Target, a DGC domain protein from Candidatus Lokiarchaeota: MSKKEIQVENIVLIPCSGSEYHGELARQVAIRLAEKSKIASISSMTCSTIFFKNVLLEKQQLVEISKNHLKHSFIIIIDGCNTACASAIYKHLDIVPDLIISVQDIIPKQRMNLNDLNTFKNLPKLSEIKEEDIRNVIEFVLKELKKLCPNIDKFDGD

Starting binder, a 78-residue minibinder: GEPRLAIAFDAPGYLNEDGERDSLELQILKDGDDYFLHSDELNRTVKISPSILDIAIRFAAKSYNVEVEEIRKIVEKN

Here is the predicted structure of the unmutated complex.
């Protein structure tokens, strides 16, 4: 029995940390999907500060416990850009996602704010993230999810 | 010798309820062929694997808004 057939009832969303427009867009998409669905949640392992603190404190056993909790889940990675930081973390953890989305491939890169070099504290305000962009990425994610799991009806509502 | 600073960067956290983002300032250190991750805040230095180095380089690239290979050149230069 494949993991996909069993895990359609539990979806884990793994967004980019949200350090720039496309990263924050990926995070907002994950939040909206988790709010719309009874079976979707966001993994705490997506936060880069948590990942690096675990490395510095040598807490690799907690990582193995988290992997066991994920083995029964349908795993969706939502990277903001082609740097693919969330994907790289999960590759390091030897966790194979069921779906990988790169927001930059869906929303043209000319919408990236490249003027704020080296400052995560100057992230776009939530009002600066266009609703159209959020909607388009959500629609893409749901379309791809439907291709992989045709019987899924867990994302109710608008 | 002692490990030398290759690059410093910020690892961003999520926004909290007050709209502020936690971050963790990190340093990649190099000593010959060995690489280390260091945090002044945690007062910890740990030797890191190639895969963790790759992840750190990627976040440094995002921090400086440059291509990953530009950071890799800086880190591996010495």
């Amino acid at each position: 029995m494949s993991k996909k057939e069993i895990q359609v009832e539990n979806i884990v969303l793994i967004p980019c940390s949200g350090s720039e427009y496309h990263g924050e867009l990926a995070r907002q998409v994950a939040i909206r999907l988790a709010e719309k669905s009874k079976i979707a949640s966001i993994s705490s392992m997506t936060c880069s500060t948590i990942f690096f603190k675990n490395v510095l404190l040598e807490k690799q056993q907690l990582v193995e416990i988290s992997k066991n909790h994920l083995k029964h889940s349908f795993i969706i990675i939502i990277d903001g850009c082609n740097t693919a930081c969330a994907s790289a973390i999960y590759k390091h953890l030897d966790i194979v996602p069921d779906l990988i989305i790169s927001v930059q491939d869906i929303i043209p890169k000319q919408r990236m704010n490249l003027n704020d070099l080296n400052t995560f504290k100057n992230l776009p305000k939530l009002s600066e993230i266009k609703e159209e962009d959020i909607r388009n990425v959500i629609e893409f994610v749901l379309k791809e999810l439907k291709k992989l799991c045709p019987n899924i009806d867990k994302f109710d509502g608008d | 010798g002692e490990p030398r600073l290759a690059i410093a960067f910020d690892a961003p956290g999520y926004l909290n309820e007050d709209g502020e983002r936690d971050s963790l300032e990190l340093q990649i250190l190099k000593d010959g062929d060995d690489y280390f991750l260091h945090s002044d805040e945690l007062n910890r230095t740990v030797k890191i694997s190639p895969s963790i180095l790759d992840i750190a380089i990627r976040f440094a690239a995002k921090s400086y808004n440059v291509e990953v290979e530009e950071i890799r050149k800086i880190v591996e230069k010495n």

The site centred on a hydrophobic stretch of target helix bearing Phe51, Phe52, Val55 and Leu56, with Ala88, Ile89 and His92 on a neighbouring helix. Polar loops bordered it, including those around Ser17, Glu58 and Thr83. The binder began with its first helix and several strands laid against this surface.

All structures here were computed, and each outcome reflects a prediction about the interface rather than a measured affinity. Each step was compared with the reference, the best design up to that point. Mutations always refer to the binder, and the partners a residue touched always belong to the target.

## Step 1: p.Asp54Phe + p.Ile55Thr

In the binder's first helix, Asp54 grazed Ala88, while Ile55 nestled among Phe51, Phe52, Ala88, Ile89 and His92. Predicted binding was greatly reduced, and the variant could not be placed with confidence. A smaller, polar threonine probably suited that greasy pocket badly, though the new phenylalanine may have contributed.

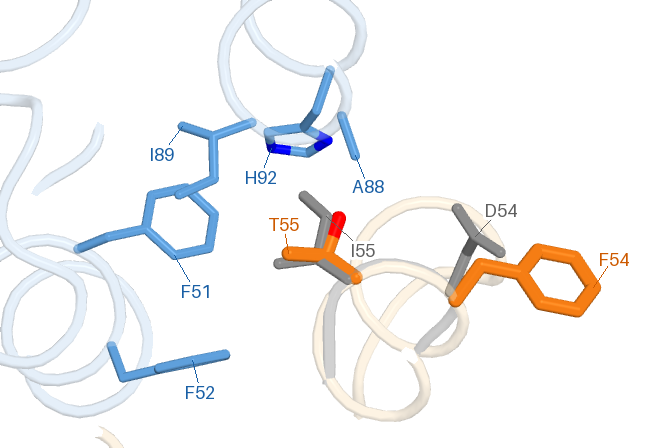
Mutations p.Asp54Phe + p.Ile55Thr, overlaid on the earlier pose near target Phe51, Phe52 and His92, with old side chains gray, new ones orange and target residues blue. Throughout, dashed lines are the polar contacts of just the one model drawn; the text counts only contacts that most of the models share.

## Step 2: p.Asn16Asp + p.Leu24Gln

Binder Asn16, in a loop, had no stable partner, and Leu24, on the second strand, only brushed Thr49, Phe52, Lys53 and Leu56. The variant scored above the starting design and became the reference. Asp16 remained free and Gln24 just reached Leu56, so neither explained the gain directly. Elsewhere some contacts lapsed, while binder Ser39 met Leu56 and binder Asn65 hydrogen-bonded to the Gln110 backbone.

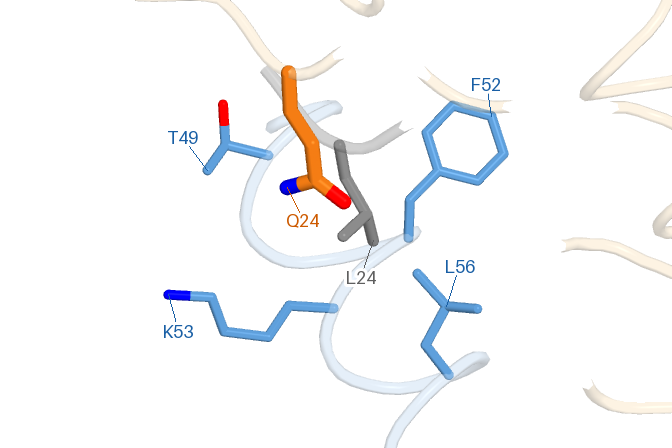
Mutation p.Leu24Gln beside target Thr49, Phe52, Lys53 and Leu56.

## Step 3: p.Phe9Trp + p.Lys62Arg

Phe9, on the binder's first strand, now lacked a consistent partner, while Lys62, in the first helix, lay against Cys16 and Cys85. Predicted binding improved, and both mutations were carried forward. Trp9 reached Phe52, and Arg62 added Gly18, Glu20, Thr83 and a hydrogen bond to Ser17. The larger ring and the broad guanidinium group plausibly bridged gaps, though their contributions could not be separated.

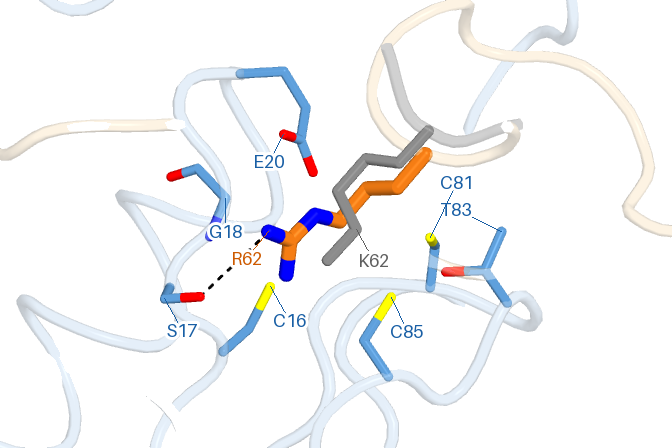
Mutation p.Lys62Arg among target Cys16, Ser17, Gly18, Glu20, Thr83 and Cys85.

## Step 4: p.Arg21Gln + p.Ile55Leu

Binder loop residue Arg21 skimmed Ser19, and Ile55 occupied the pocket by Phe51 and Phe52. This was a poorer predicted binder. Both replacements kept the same partners, but binder Trp9 lost Phe52 and binder Ser39 lost Leu56. Leucine's different branching may have shifted the fit.

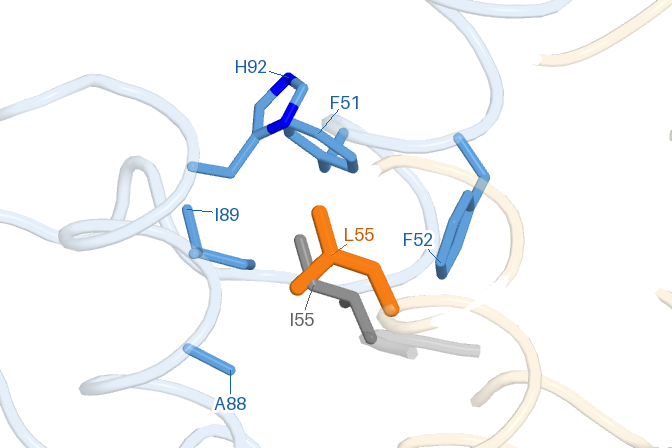
Mutation p.Ile55Leu among target Phe51, Phe52, Ala88, Ile89 and His92.

## Step 5: p.Ala11Asn + p.Pro12Leu

On the binder's first strand, Ala11 lightly touched Ser48, and Pro12 skirted Ser17, Ser19, Ser48 and Thr49. The predicted effect was strongly negative. Leu12 rested on Ser17 and Asn11 grazed Thr49, but binder Arg62 lost Cys16 and Gly18. Bulkier residues, or the loss of proline's rigidity, may have disturbed this corner.

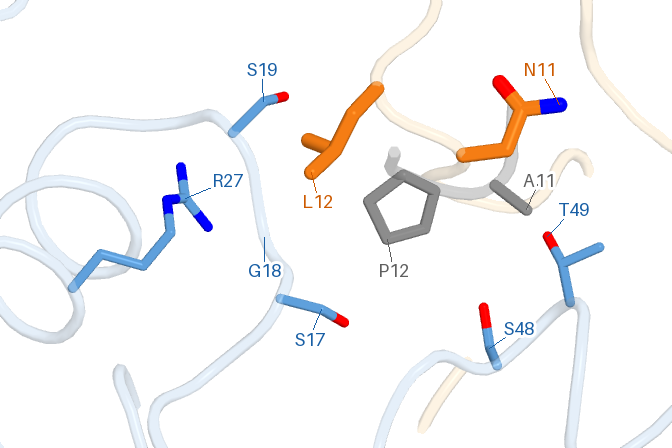
Mutations p.Ala11Asn + p.Pro12Leu near target Ser17, Ser19, Ser48 and Thr49.

## Step 6: p.Leu15Met + p.Leu42Phe

Of these binder loop residues, Leu15 had no regular partner and Leu42 leaned on Leu56. Predicted binding was essentially unchanged, so the reference stood. Met15 stayed free, while Phe42 spread onto Lys53 and Leu57. This edge apparently had room for a ring without rewarding it.

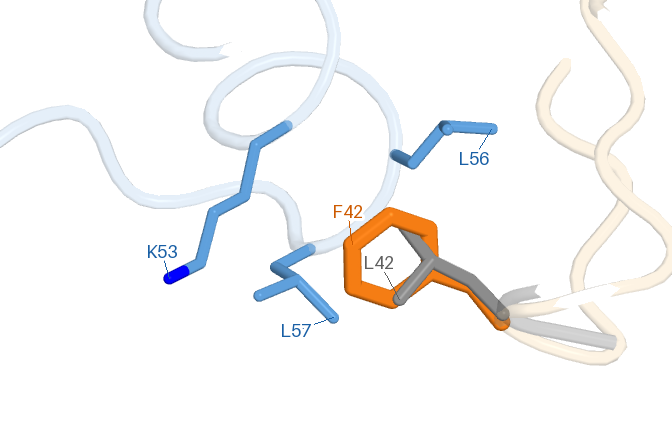
Mutation p.Leu42Phe beside target Lys53, Leu56 and Leu57.

## Step 7: p.Ile52Leu + p.Glu67Pro

Ile52, in the binder's first helix, sat against Val55 and His92. Glu67, in a later loop, hydrogen-bonded to Asn82 and formed a salt bridge with Arg111. The variant scored far below the reference. Leu52 added Phe51, but Pro67 held nothing, and binder Arg62 lost its bond to Ser17. Proline removed a charge and constrained the backbone, a plausible cause, although the leucine could not be cleared.

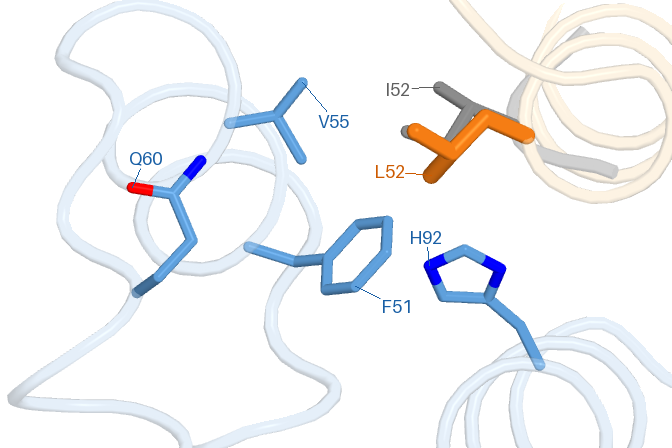
Mutation p.Ile52Leu near target Phe51, Val55 and His92.

## Step 8: p.Tyr64Arg + p.Val66Ala

Tyr64, ending the binder's first helix, brushed Met112, Leu114 and Phe120, and nearby Val66 pressed on Met112 and Leu114. Predicted binding fell steeply. Arg64 merely grazed Asn118, and Ala66 lost both partners. A charged side chain and a short one probably left this hydrophobic target loop poorly covered.

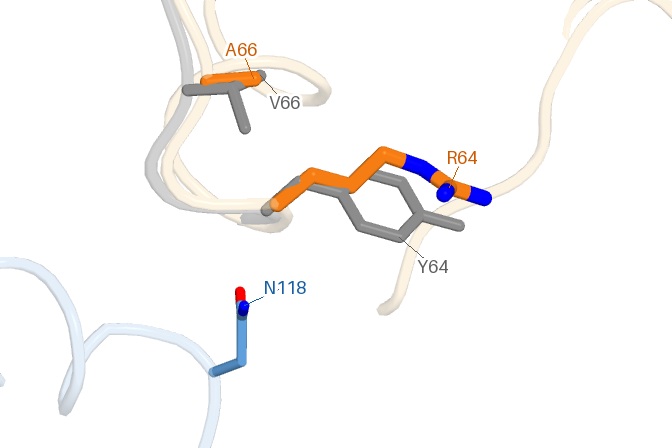
Mutations p.Tyr64Arg + p.Val66Ala near target Asn118, with the old binder overlaid on the new pose.

## Step 9: p.Arg44Asn + p.Ser51Gln

Arg44, on the binder's fourth strand, lay along Leu56 and Leu57, hydrogen-bonded to the Leu56 backbone and paired with Glu58. Ser51, in the first helix, hydrogen-bonded to His92. The pair was expected to hurt badly. Asn44 kept only the backbone bond, and Gln51 hardly reached His92. Losing either the salt bridge or the serine's bond could have been responsible.

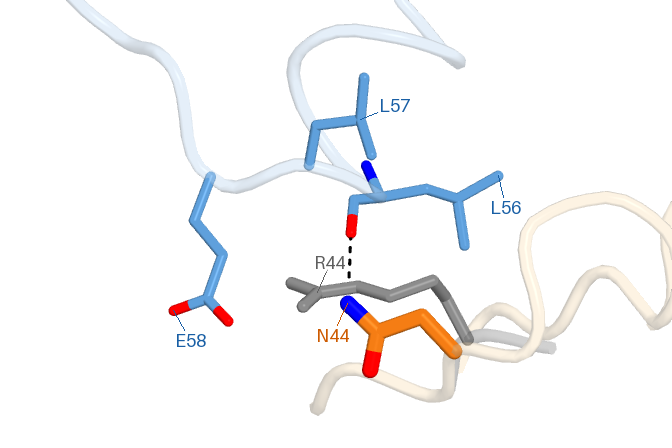
Mutation p.Arg44Asn beside target Leu56, Leu57 and Glu58.

## Step 10: p.Val46Ile + p.Glu70Asp

Binder Val46, also on the fourth strand, contacted Leu56 and Glu58, while Glu70, in the second helix, faintly touched Met112 and Leu114. The predicted effect was neutral, and neither was kept. Ile46 had the same partners and Asp70 had none, suggesting that these conservative swaps altered little of importance.

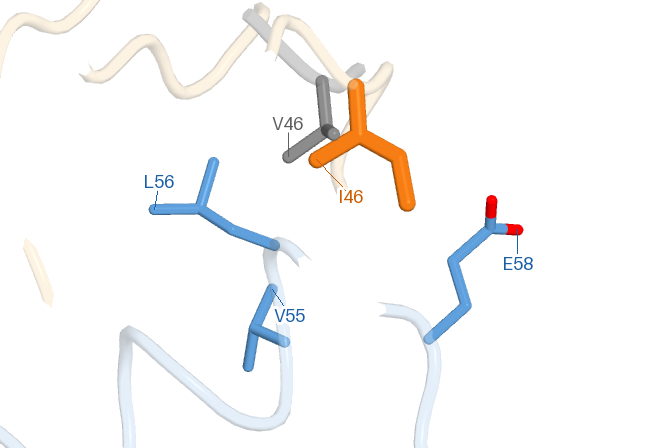
Mutation p.Val46Ile near target Val55, Leu56 and Glu58.

## Step 11: p.Leu15Phe + p.Arg21Met

Binder Leu15 had no lasting contact, and Arg21 only skimmed Ser19. The variant scored about level with the reference, which stayed. Neither new side chain engaged the target. Since Arg21 seemed dispensable, p.Ile55Leu became the likelier cause of the loss in step 4.

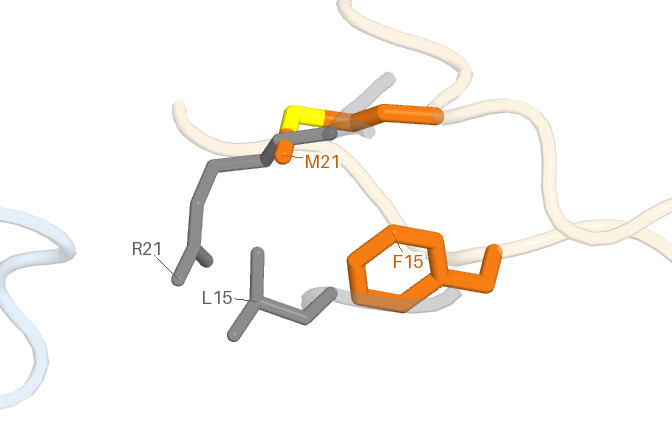
Mutations p.Leu15Phe + p.Arg21Met, with the old binder overlaid on the new pose and no target residue close enough to draw.

## Step 12: p.Arg44Val + p.Ala56Ile

Binder Arg44 held Leu56, Leu57 and Glu58, while Ala56, in the first helix, sat against Phe52. The result was a much poorer predicted binder, with no reliable docked arrangement. Valine could not form a salt bridge, and isoleucine may have crowded the target's ring.

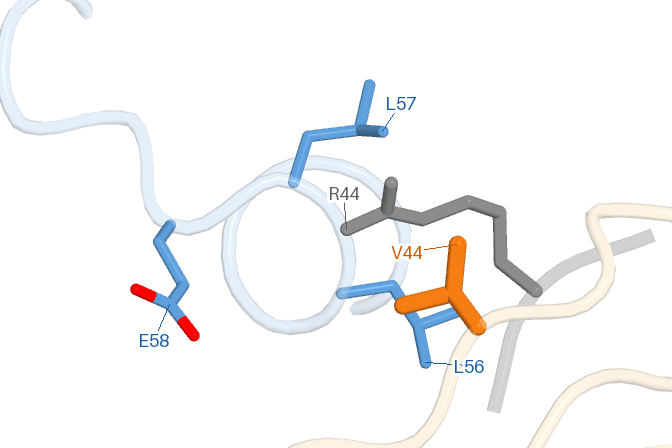
Mutation p.Arg44Val near target Leu56, Leu57 and Glu58.

## Step 13: p.Pro12Val + p.Ile52Lys

Binder Pro12 lay loosely by Ser17, Ser19, Ser48 and Thr49, and Ile52 touched Val55 and His92. Predicted binding was sharply reduced. Val12 only grazed Ser19. Lys52 kept both partners but brought a charge beside hydrophobic surface, and binder Ser51 no longer packed against His92. Both positions had featured in earlier losses, so the cause remained ambiguous.

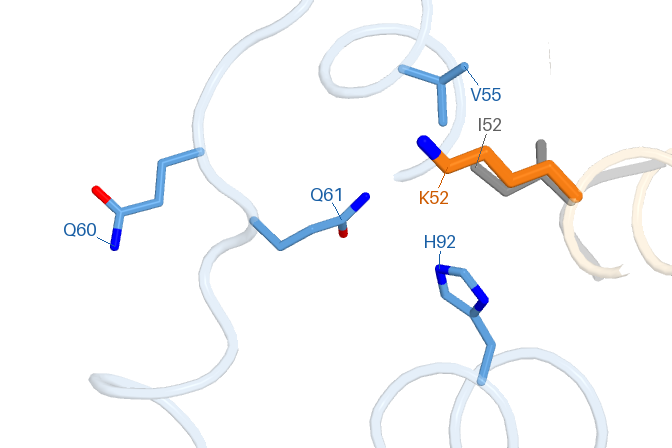
Mutation p.Ile52Lys near target Val55 and His92.

## Step 14: p.Arg44Lys + p.Ile52Tyr

Binder Arg44 bridged the Leu56 backbone and Glu58, and Ile52 rested on Val55 and His92. This variant scored well below the reference. Tyr52 gained Phe51 and a hydrogen bond to His92, but Lys44 retained only its packing against Leu56. Positive charge alone apparently could not reproduce arginine's bonding geometry, and tyrosine's bulk may also have interfered.

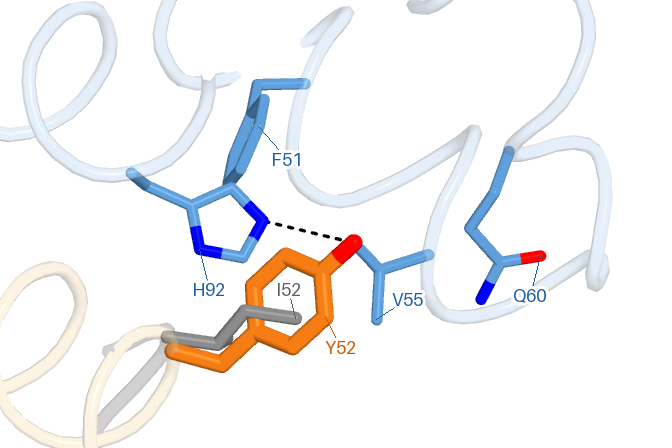
Mutation p.Ile52Tyr near target Phe51, Val55 and His92.

## Step 15: p.Leu15Ser + p.Val68Ile

Binder Leu15 was unengaged, while Val68, in the second helix, touched Thr83. The predicted effect was positive, making this the new reference. Ser15 had no partner, Ile68 stayed on Thr83, and binder Arg58 regained Ala88. Isoleucine's extra carbon may have tightened the packing, though a polar residue could also have suited the loop better.

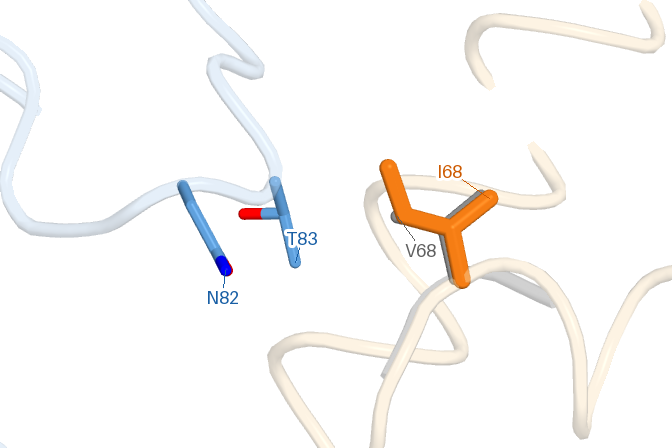
Mutation p.Val68Ile beside target Asn82 and Thr83.

## Step 16: p.Phe59Met + p.Tyr64Arg

In the binder's first helix, Phe59 fitted among Ser48, Phe52, Cys85 and Ile89, and Tyr64 now lay firmly on Leu114 and Phe120. Predicted binding dropped heavily. Met59 no longer reached Ile89, and Arg64 found no stable partner. Both hydrophobic patches probably favored the broad face of an aromatic ring.

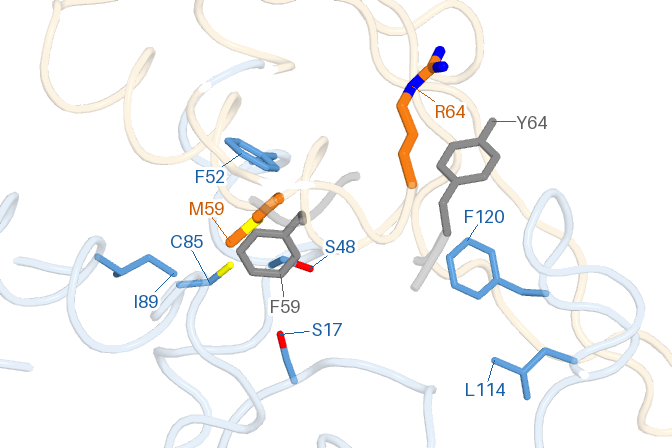
Mutations p.Phe59Met + p.Tyr64Arg near target Phe52, Cys85, Ile89, Leu114 and Phe120.

## Step 17: p.Ser51Gly + p.Tyr64Arg

Binder Ser51 was bonded to His92, and Tyr64 covered Leu114 and Phe120. The combination was expected to hurt considerably. Gly51 gave up the hydrogen bond and may have loosened the helix, while Arg64 again held nothing. Every variant with p.Tyr64Arg had fared badly, implicating it without isolating it.

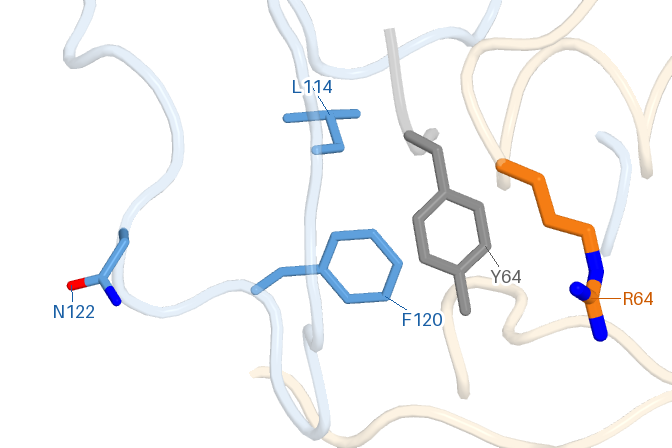
Mutation p.Tyr64Arg near target Leu114, Phe120 and Asn122.

## Step 18: p.Arg44Ile + p.Glu70Leu

Binder Arg44 engaged Leu56, Leu57 and Glu58, whereas Glu70 scarcely met Met112 and Leu114. The variant was a far poorer predicted binder. Leu70 settled on Leu114, but Ile44 kept only its packing on Leu56. As with the other replacements of Arg44, the lost polar interactions were the likely cost.

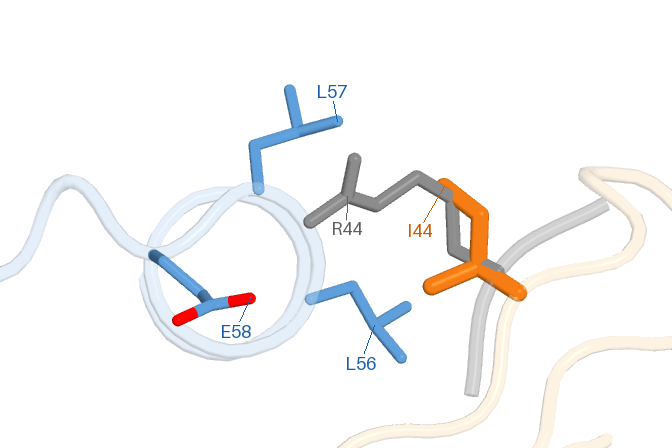
Mutation p.Arg44Ile beside target Leu56, Leu57 and Glu58.

## The final design

The best design came from step 15 and carried p.Phe9Trp + p.Leu15Ser + p.Asn16Asp + p.Leu24Gln + p.Lys62Arg + p.Val68Ile. It scored far above the start, with a confidently predicted interface.

Final sequence: GEPRLAIAWDAPGYSDEDGERDSQELQILKDGDDYFLHSDELNRTVKISPSILDIAIRFAARSYNVEIEEIRKIVEKN

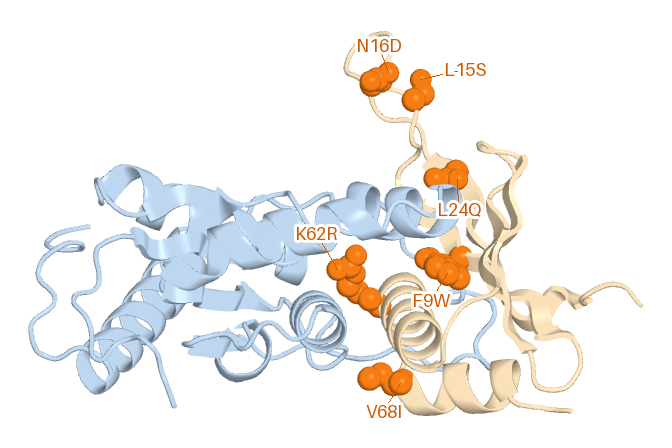
The final complex, with the target pale blue, the binder pale orange and side chains that differ from the start as orange spheres.

## What the target wants

Because mutations came in pairs, individual preferences remained inferences. The predictions favored a closely fitted hydrophobic core: binder Ile52, Ile55, Ala56 and Phe59 against the target surface formed by Phe51, Phe52, Val55, Ile89 and His92. Binder Trp9, Leu26 and Leu37 also covered target Phe52, while binder Tyr64 and Val66 covered the target's Met112, Leu114 and Phe120.

Around that core, the predictions favored specific polar groups: binder Arg44 for Glu58 and the Leu56 backbone, Ser51 for His92, Arg62 for the Ser17 loop, and Glu67 for Asn82. Binder Ile68 suited the spot beside Thr83, and binder positions 15, 21, 42, 46 and 70 tolerated some variation.

The changes to avoid, on these predictions, were replacing binder Arg44 or Pro12, putting charge on the hydrophobic patches, and reshaping the core isoleucines, even to leucine. Extra contacts at one position did not rescue variants that gave up an established polar interaction elsewhere.